A binding site spread along helices poses a chemical problem: a partner must cover exposed aliphatic and aromatic side chains while accommodating the polar and acidic groups beside them. The target here, a WXG100 family type VII secretion target from Glycomycetaceae, presented such a site to a 93-residue minibinder.

Target sequence: MSAVGMDEETVHQAAQDTFNTKQTVEGNLGTIKGVVDNVLGSWEGEAAKTFEELMEVWDEEAKDLLEQLETIGQLLDESAYNAAEADAAGQEGLNEYASELMG

Starting binder sequence: MSEETKEEIEELKKLLKELQQELLQFYKKNPEAAADNPPFLRFRKLIKELFKILDNQGNFSNDKTSFEPDFHDEFLKEFDEFDKLKKKKKKKK

Predicted starting complex, target first:
Amino acid sequence: MSAVGMDEETVHQAAQDTFNTKQTVEGNLGTIKGVVDNVLGSWEGEAAKTFEELMEVWDEEAKDLLEQLETIGQLLDESAYNAAEADAAGQEGLNEYASELMG
Amino acid sequence: MSEETKEEIEELKKLLKELQQELLQFYKKNPEAAADNPPFLRFRKLIKELFKILDNQGNFSNDKTSFEPDFHDEFLKEFDEFDKLKKKKKKKK
Repeated sequence: MSAVGMDEETVHQAAQDTFNTKQTVEGNLGTIKGVVDNVLGSWEGEAAKTFEELMEVWDEEAKDLLEQLETIGQLLDESAYNAAEADAAGQEGLNEYASELMG
Repeated sequence: MSEETKEEIEELKKLLKELQQELLQFYKKNPEAAADNPPFLRFRKLIKELFKILDNQGNFSNDKTSFEPDFHDEFLKEFDEFDKLKKKKKKKK
């Protein structure tokens, strides 16, 4: 779907896609962590130690990544909501104007 | 290293590639949201460094795997794709 114009439906779909991505990424991160815990129980040597050191920051970096996906999705949702409120306010003004003409 | 550990390392390489592809596809759809996003960039680098260590273990433990495609080249190409998208945005200013 093209996001050209960024209308309410397009922005709402982008928000939903972002939340779906977050859910998929969260599952992938958890699966990876589980396999890592198994591997580190049986893998030894300098490379295993270096890998373990990098994994020490995994939980925090995964949390930061997931928070960013959530934030992006929420900002897209807020943009869709604000666009709908602006359209409703504009429609109310137009309806009031039309009523004055007919009245 | 045991055969089970080697299999688990290959599974990790596959999982890291799948995660990388998911993030790359998100970045392609949402370049403004992901461009210059430190958590995205840091996690992308973390995945890359983890994969390099795992890939080197495959070479160290069993360098003669002539039947499997080299995921290393495909994995690095995907990181190059991220870099190309970032460079395009920086040049457009």

All structures and effects came from computational assessment of the interface, and none was measured experimentally. Each round mutated the best design so far, and mutations, always in the binder, were carried forward only where stated.

In round 1, Leu15Ile+Phe43Val was predicted to be very harmful. Binder position 15, in the first helix, kept its contacts with target Thr31 and Ile32. In the second helix, Phe43 had reached target Leu29, Trp58, Glu61, Ala62 and Leu65, whereas valine missed Leu29 and Ala62, suggesting an underfilled hydrophobic pocket.

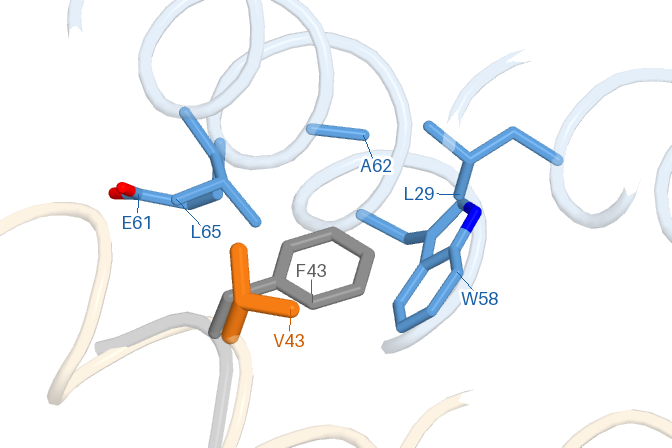
Phe43Val is shown with the old side chain in gray, the new one in orange, and target Leu29, Trp58, Glu61, Ala62 and Leu65 in blue. In every panel, a dashed line is a polar contact in that particular model; the description keeps to bonds found in a majority of the models.

Round 2 introduced Leu50Val+Ile53Phe, and predicted binding improved. In the binder's second helix, Val50 gave up target Phe51, while Phe53 kept isoleucine's contacts with target Trp43, Ala47, Thr50 and Phe51 and added target Leu54. A larger ring beside a smaller neighbor may have fitted this aromatic patch better. Both mutations were retained.

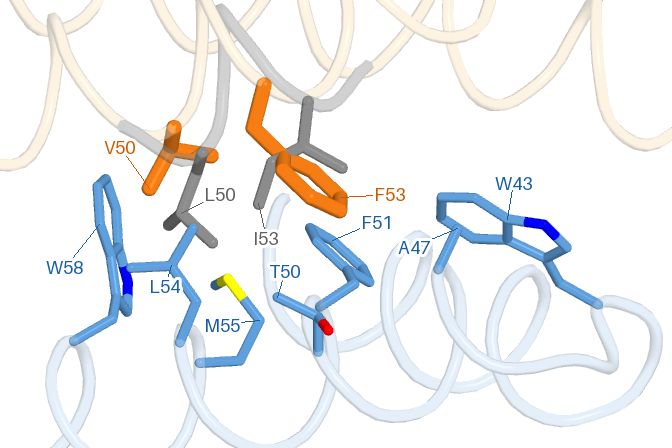
Leu50Val+Ile53Phe is shown against target Trp43, Phe51, Leu54, Met55 and Trp58.

Asn30His+Ala33Leu, in round 3, was expected to enhance affinity. In the binder loop, Asn30 had only grazed the target, but histidine lay against target Ala14 and hydrogen-bonded to Asp17. Leucine extended alanine's contact with target Ile72 to Leu76. Either the polar pairing or the added nonpolar coverage could have helped, and both mutations were carried forward.

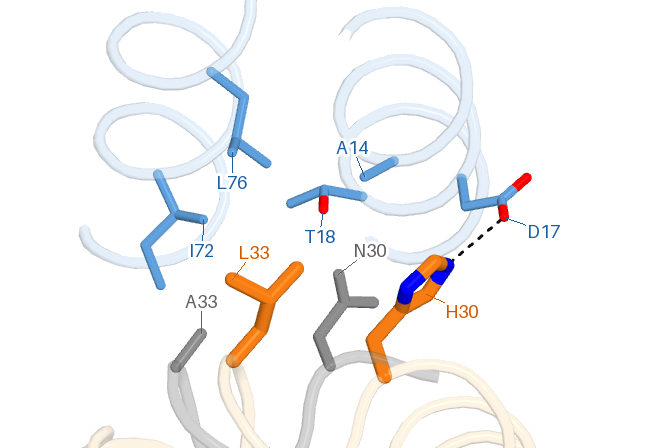
Asn30His+Ala33Leu appears with target Ala14, Asp17, Thr18, Ile72 and Leu76.

In round 4, Leu12Val+Leu16Tyr was predicted to destabilize the complex severely. In the binder's first helix, Val12 held target Val35 and Val36 but lost Ile32 and Phe51, while Tyr16 kept target Trp58 and gained Ile32. Valine's shorter reach, or tyrosine's bulk and hydroxyl in nonpolar surroundings, may have been responsible.

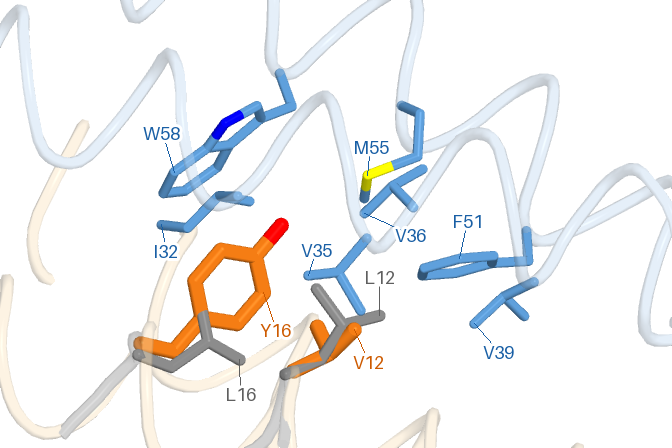
Leu12Val+Leu16Tyr is drawn among target Ile32, Val35, Val36, Phe51 and Trp58.

With Glu8Leu+Pro39Ala in round 5, predicted binding was essentially unchanged. Leucine settled against target Asn38 and Val39, which glutamate had only brushed, while alanine kept proline's contact with target Asp64 but lost Gln68. The changes may have been minor or may have offset each other.

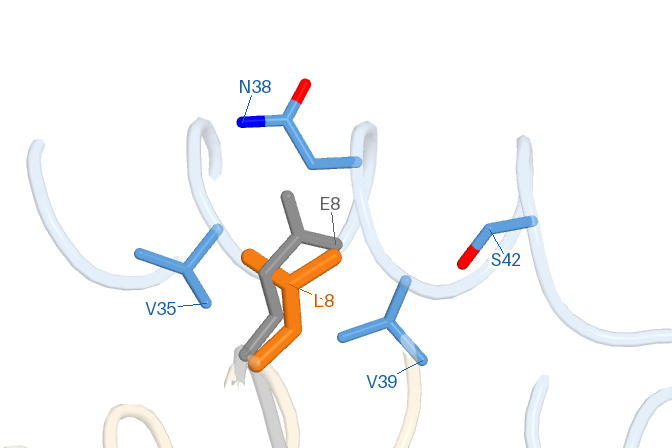
Glu8Leu is shown beside target Val35, Asn38, Val39 and Ser42.

Round 6 tested Glu8Asp+Phe43Arg+Ile47Val, which underperformed badly in silico. Binder Asp8 touched target Val39, and position 47 stayed on target Trp58. Arginine met target Asp64 but kept only Leu65 among phenylalanine's partners, suggesting that a charged group could not replace the ring in that largely hydrophobic pocket.

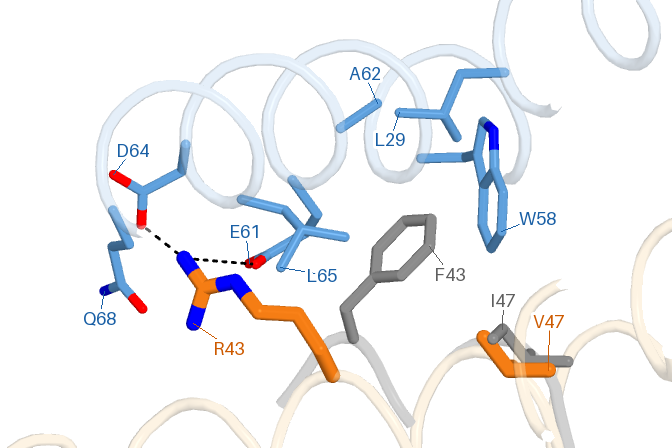
Phe43Arg+Ile47Val appears with target Leu29, Trp58, Glu61, Asp64 and Leu65.

Pro39Glu+Leu54Ser, in round 7, was expected to reduce affinity. Glutamate largely withdrew from proline's partners, target Asp64 and Gln68, and serine gave up most of leucine's packing against target Trp43 and Phe51. Repulsion between acids and uncovered aromatic surface were both plausible causes.

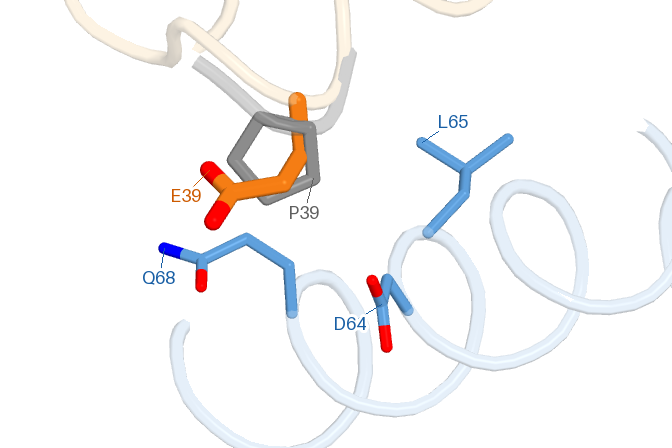
Pro39Glu is shown near target Asp64, Leu65 and Gln68.

In round 8, Glu11Lys+Ala35Val+Phe40Tyr outperformed the best design so far in silico, and all three mutations were kept. Lysine rested more fully on target Val35 than glutamate had, binder loop position 35 still made no lasting contact, and tyrosine loosened phenylalanine's contact with target Leu65. These contacts did not clearly explain the gain, although added positive charge might suit this acidic target.

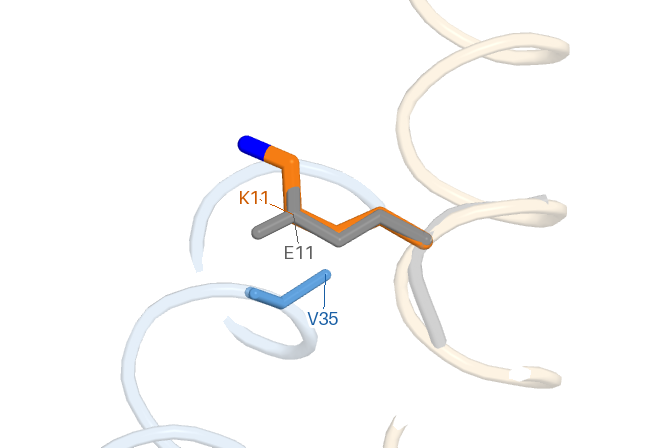
Glu11Lys is drawn next to target Val35.

Predicted binding was reduced by Leu46Ile+Gln57Glu+Phe67Glu in round 9. In the binder's second helix, Ile46 traded target Glu61 for Leu54, and Glu57 added target Ala47 to Trp43. Binder position 67 remained off the interface. The contacts offered no clear cause, but two more carboxylates may have been unfavorable against an acidic partner.

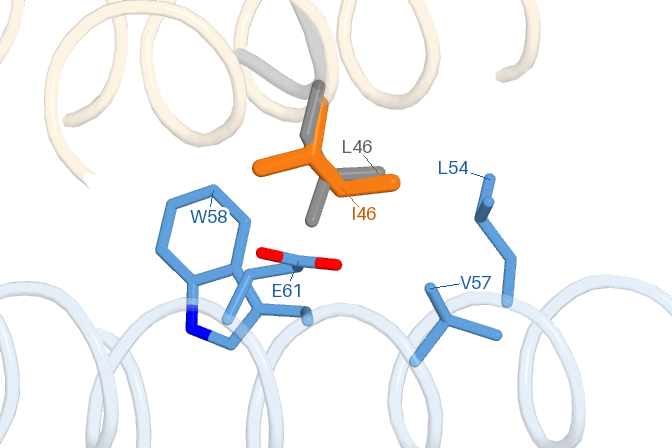
Leu46Ile is shown with target Leu54, Val57, Trp58 and Glu61.

Round 10, His72Ala+Lys92Ser, was predicted to be harmless but brought no gain. Both positions lay in the binder's third helix and had no persistent target contact before or after, consistent with the neutral outcome.

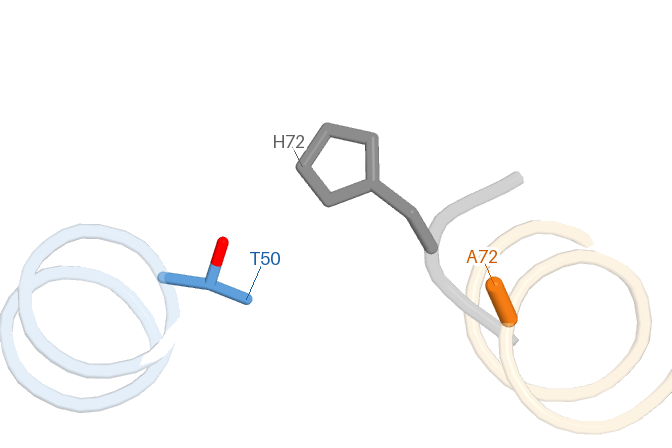
His72Ala appears with target Thr50.

Glu8Phe+Glu18His left predicted binding about the same in round 11. In the binder's first helix, phenylalanine added target Val39 to glutamate's contact with Asn38, while position 18 still only skimmed target Asn28. As in round 5, extra hydrophobic contact from binder position 8 came without evident benefit.

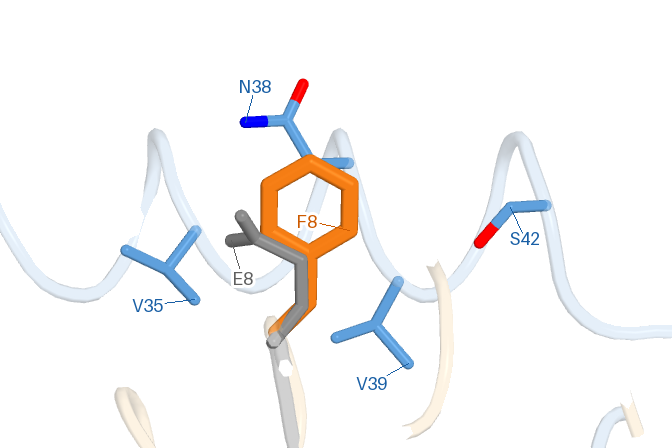
Glu8Phe is drawn beside target Val35, Asn38, Val39 and Ser42.

In round 12, Leu54Met+Gln57Phe was predicted to be harmful. Methionine preserved leucine's contacts with target Trp43 and Phe51, and phenylalanine added target Ala47. However, binder Met1, Thr5 and Ile9 all lost target Trp43, so the new side chains may have displaced the first helix from that ring.

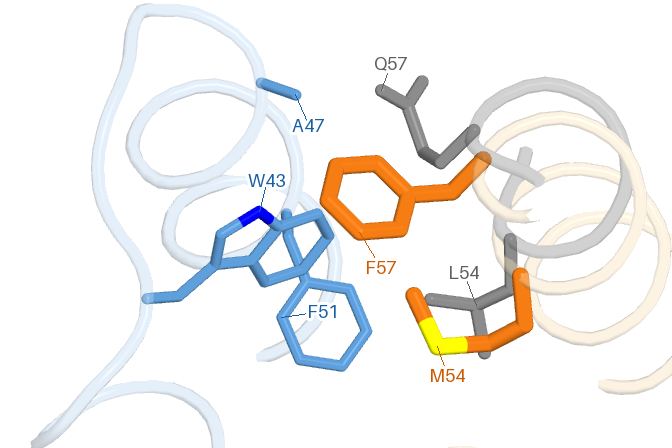
Leu54Met+Gln57Phe is shown against target Trp43, Ala47 and Phe51.

Round 13 brought Phe26Asp+Asn37Gln, which was expected to reduce affinity sharply. Late in the binder's first helix, Phe26 had covered target Asp17, Thr18 and Thr21, whereas aspartate reached only Thr21, forming a hydrogen bond. In the loop, glutamine touched target Gln68 without asparagine's hydrogen bond. Lost ring packing and a new negative charge near target Asp17 probably contributed.

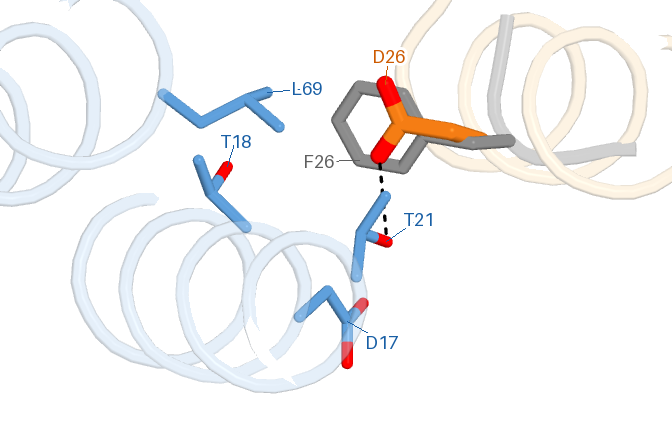
Phe26Asp appears with target Asp17, Thr18, Thr21 and Leu69.

Glu8Leu+Ile9Ala+Pro39Ala underperformed in silico in round 14. Binder Leu8 gained target Val39, and Ala39 kept proline's partners, but Ala9 lost target Trp43 and scarcely reached Val39. Because the other two mutations had been neutral together on an earlier design, loss of isoleucine's nonpolar bulk was the likeliest cause.

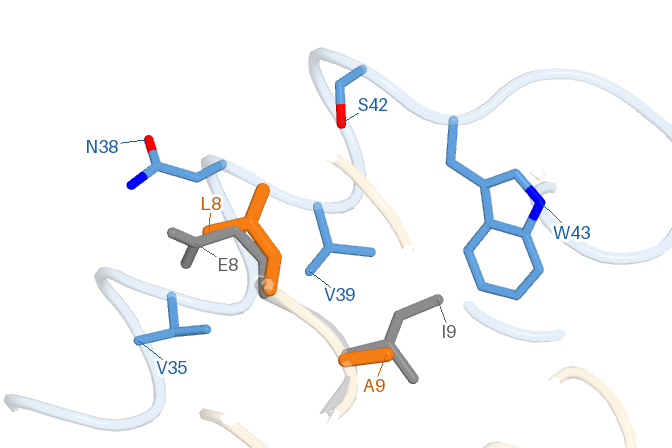
Glu8Leu+Ile9Ala is drawn with target Val35, Asn38, Val39, Ser42 and Trp43.

In round 15, Thr5Tyr+Lys11Ser+Phe53Gln was predicted to destabilize the complex. Tyrosine lost threonine's hydrogen bond to target Ser42, and serine retained little of lysine's contact with target Val35. Glutamine left target Trp43 and Ala47 and only grazed phenylalanine's other partners, suggesting a poor match between its amide and this nonpolar patch, though any of the three losses could have mattered.

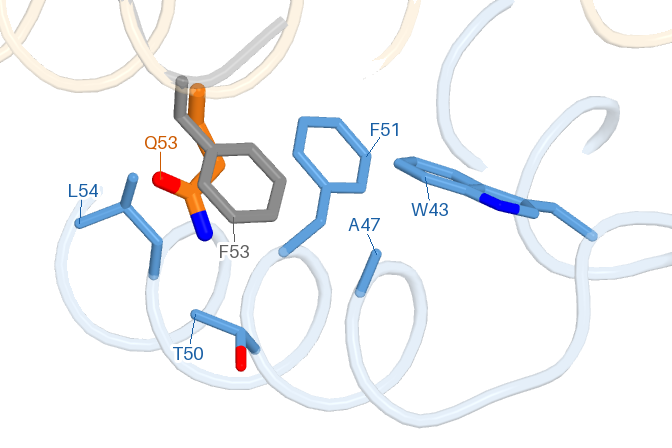
Phe53Gln is shown among target Trp43, Ala47, Thr50, Phe51 and Leu54.

With Leu33Trp+Ile47Phe in round 16, predicted binding was greatly reduced. Both positions kept their partners, target Ile72 and Leu76 for the tryptophan and target Trp58 for the phenylalanine. Binder His30, however, lost its hydrogen bond and packing with target Asp17, suggesting that the larger rings disturbed the surrounding fit.

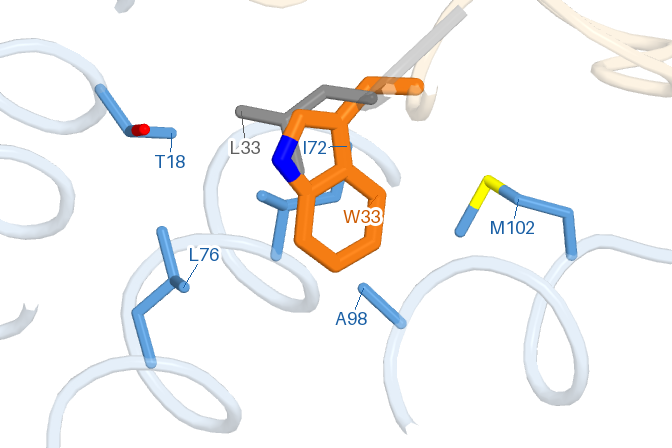
Leu33Trp appears with target Thr18, Ile72, Leu76, Ala98 and Met102.

Pro39Arg+Gln57Leu, in round 17, was predicted to be harmful. Arginine added target Leu65 to proline's contacts but formed no salt bridge with target Asp64, and binder Arg42 lost its own bridge to that residue. Leucine, like glutamine, lay on target Trp43. The new arginine may have disrupted an existing charge pair.

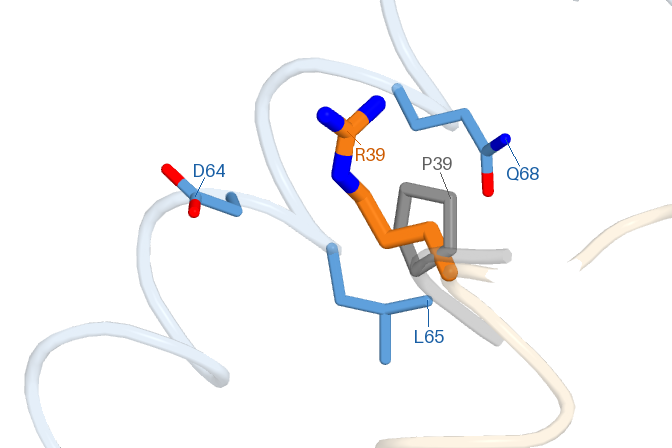
Pro39Arg is drawn near target Asp64, Leu65 and Gln68.

Round 18 tested Tyr27Trp+Phe82Val, which underperformed in silico. Tryptophan lost tyrosine's faint contacts with target Leu69 and Ile72, and position 82, in the binder's third helix, remained off the interface. Direct contacts explained little, although altered packing within the binder might account for its Asn37 losing the hydrogen bond to target Gln68.

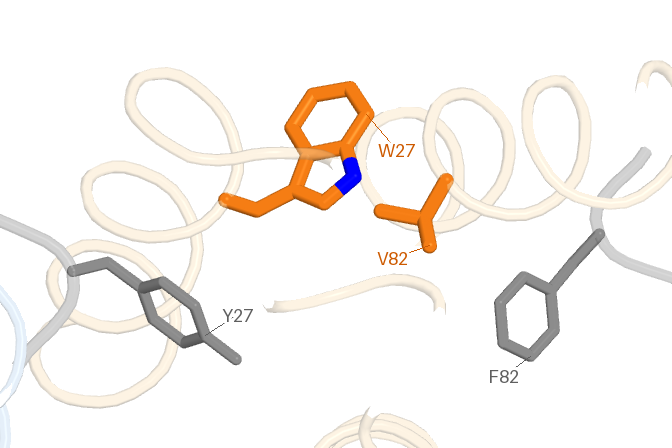
Tyr27Trp+Phe82Val is shown with the old binder laid onto the new pose and no target residue close enough to draw.

In round 19, Phe26Ser+Phe43Met+Leu54Trp was expected to reduce affinity greatly. Serine replaced the ring's packing with a hydrogen bond to target Thr21, and methionine fell short of target Leu29. Tryptophan gained target Val39, but binder Thr5 and Ile9 lost target Trp43. Lost aromatic packing and crowding may both have contributed.

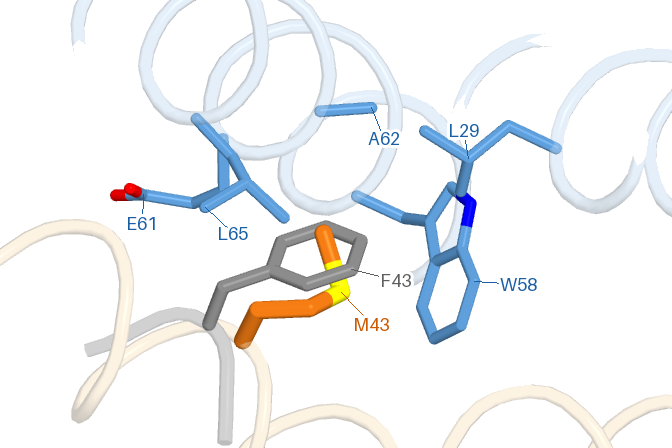
Phe43Met appears with target Leu29, Trp58, Glu61, Ala62 and Leu65.

The best design overall emerged from round 8 and carried Glu11Lys+Asn30His+Ala33Leu+Ala35Val+Phe40Tyr+Leu50Val+Ile53Phe. It far outperformed the starting binder in silico, and its interface was predicted with confidence.

Final binder sequence: MSEETKEEIEKLKKLLKELQQELLQFYKKHPELAVDNPPYLRFRKLIKEVFKFLDNQGNFSNDKTSFEPDFHDEFLKEFDEFDKLKKKKKKKK

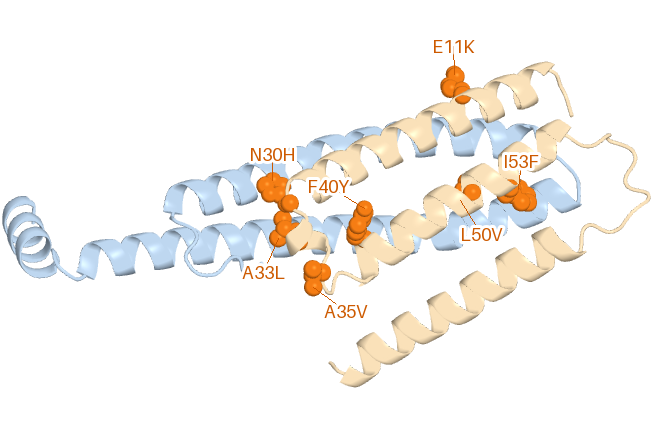
The whole final complex is shown with the target in pale blue, the binder in pale orange, and side chains that differ from the start as orange spheres.

Although mutations were always tested in combination, the predictions favored a binder with three well-placed aromatic rings: Phe26 over target Thr18 and Thr21, Phe43 between target Leu29, Trp58 and Leu65, and Phe53 against target Trp43 and Phe51. Around these, they favored aliphatic side chains of moderate size at binder positions 9, 12, 16, 33, 47, 50 and 54. The preferred polar contacts joined binder His30 to target Asp17, binder Arg42 to target Glu61 and Asp64, and binder Thr5 and Asn37 to target Ser42 and Gln68, respectively. Binder positions 8, 18, 72 and 92 appeared tolerant. The predictions disfavored designs that replaced the three rings with smaller or polar groups, shortened binder Ile9 or Leu12, placed acids near the target's aspartates, or added bulk where aliphatic side chains already fitted.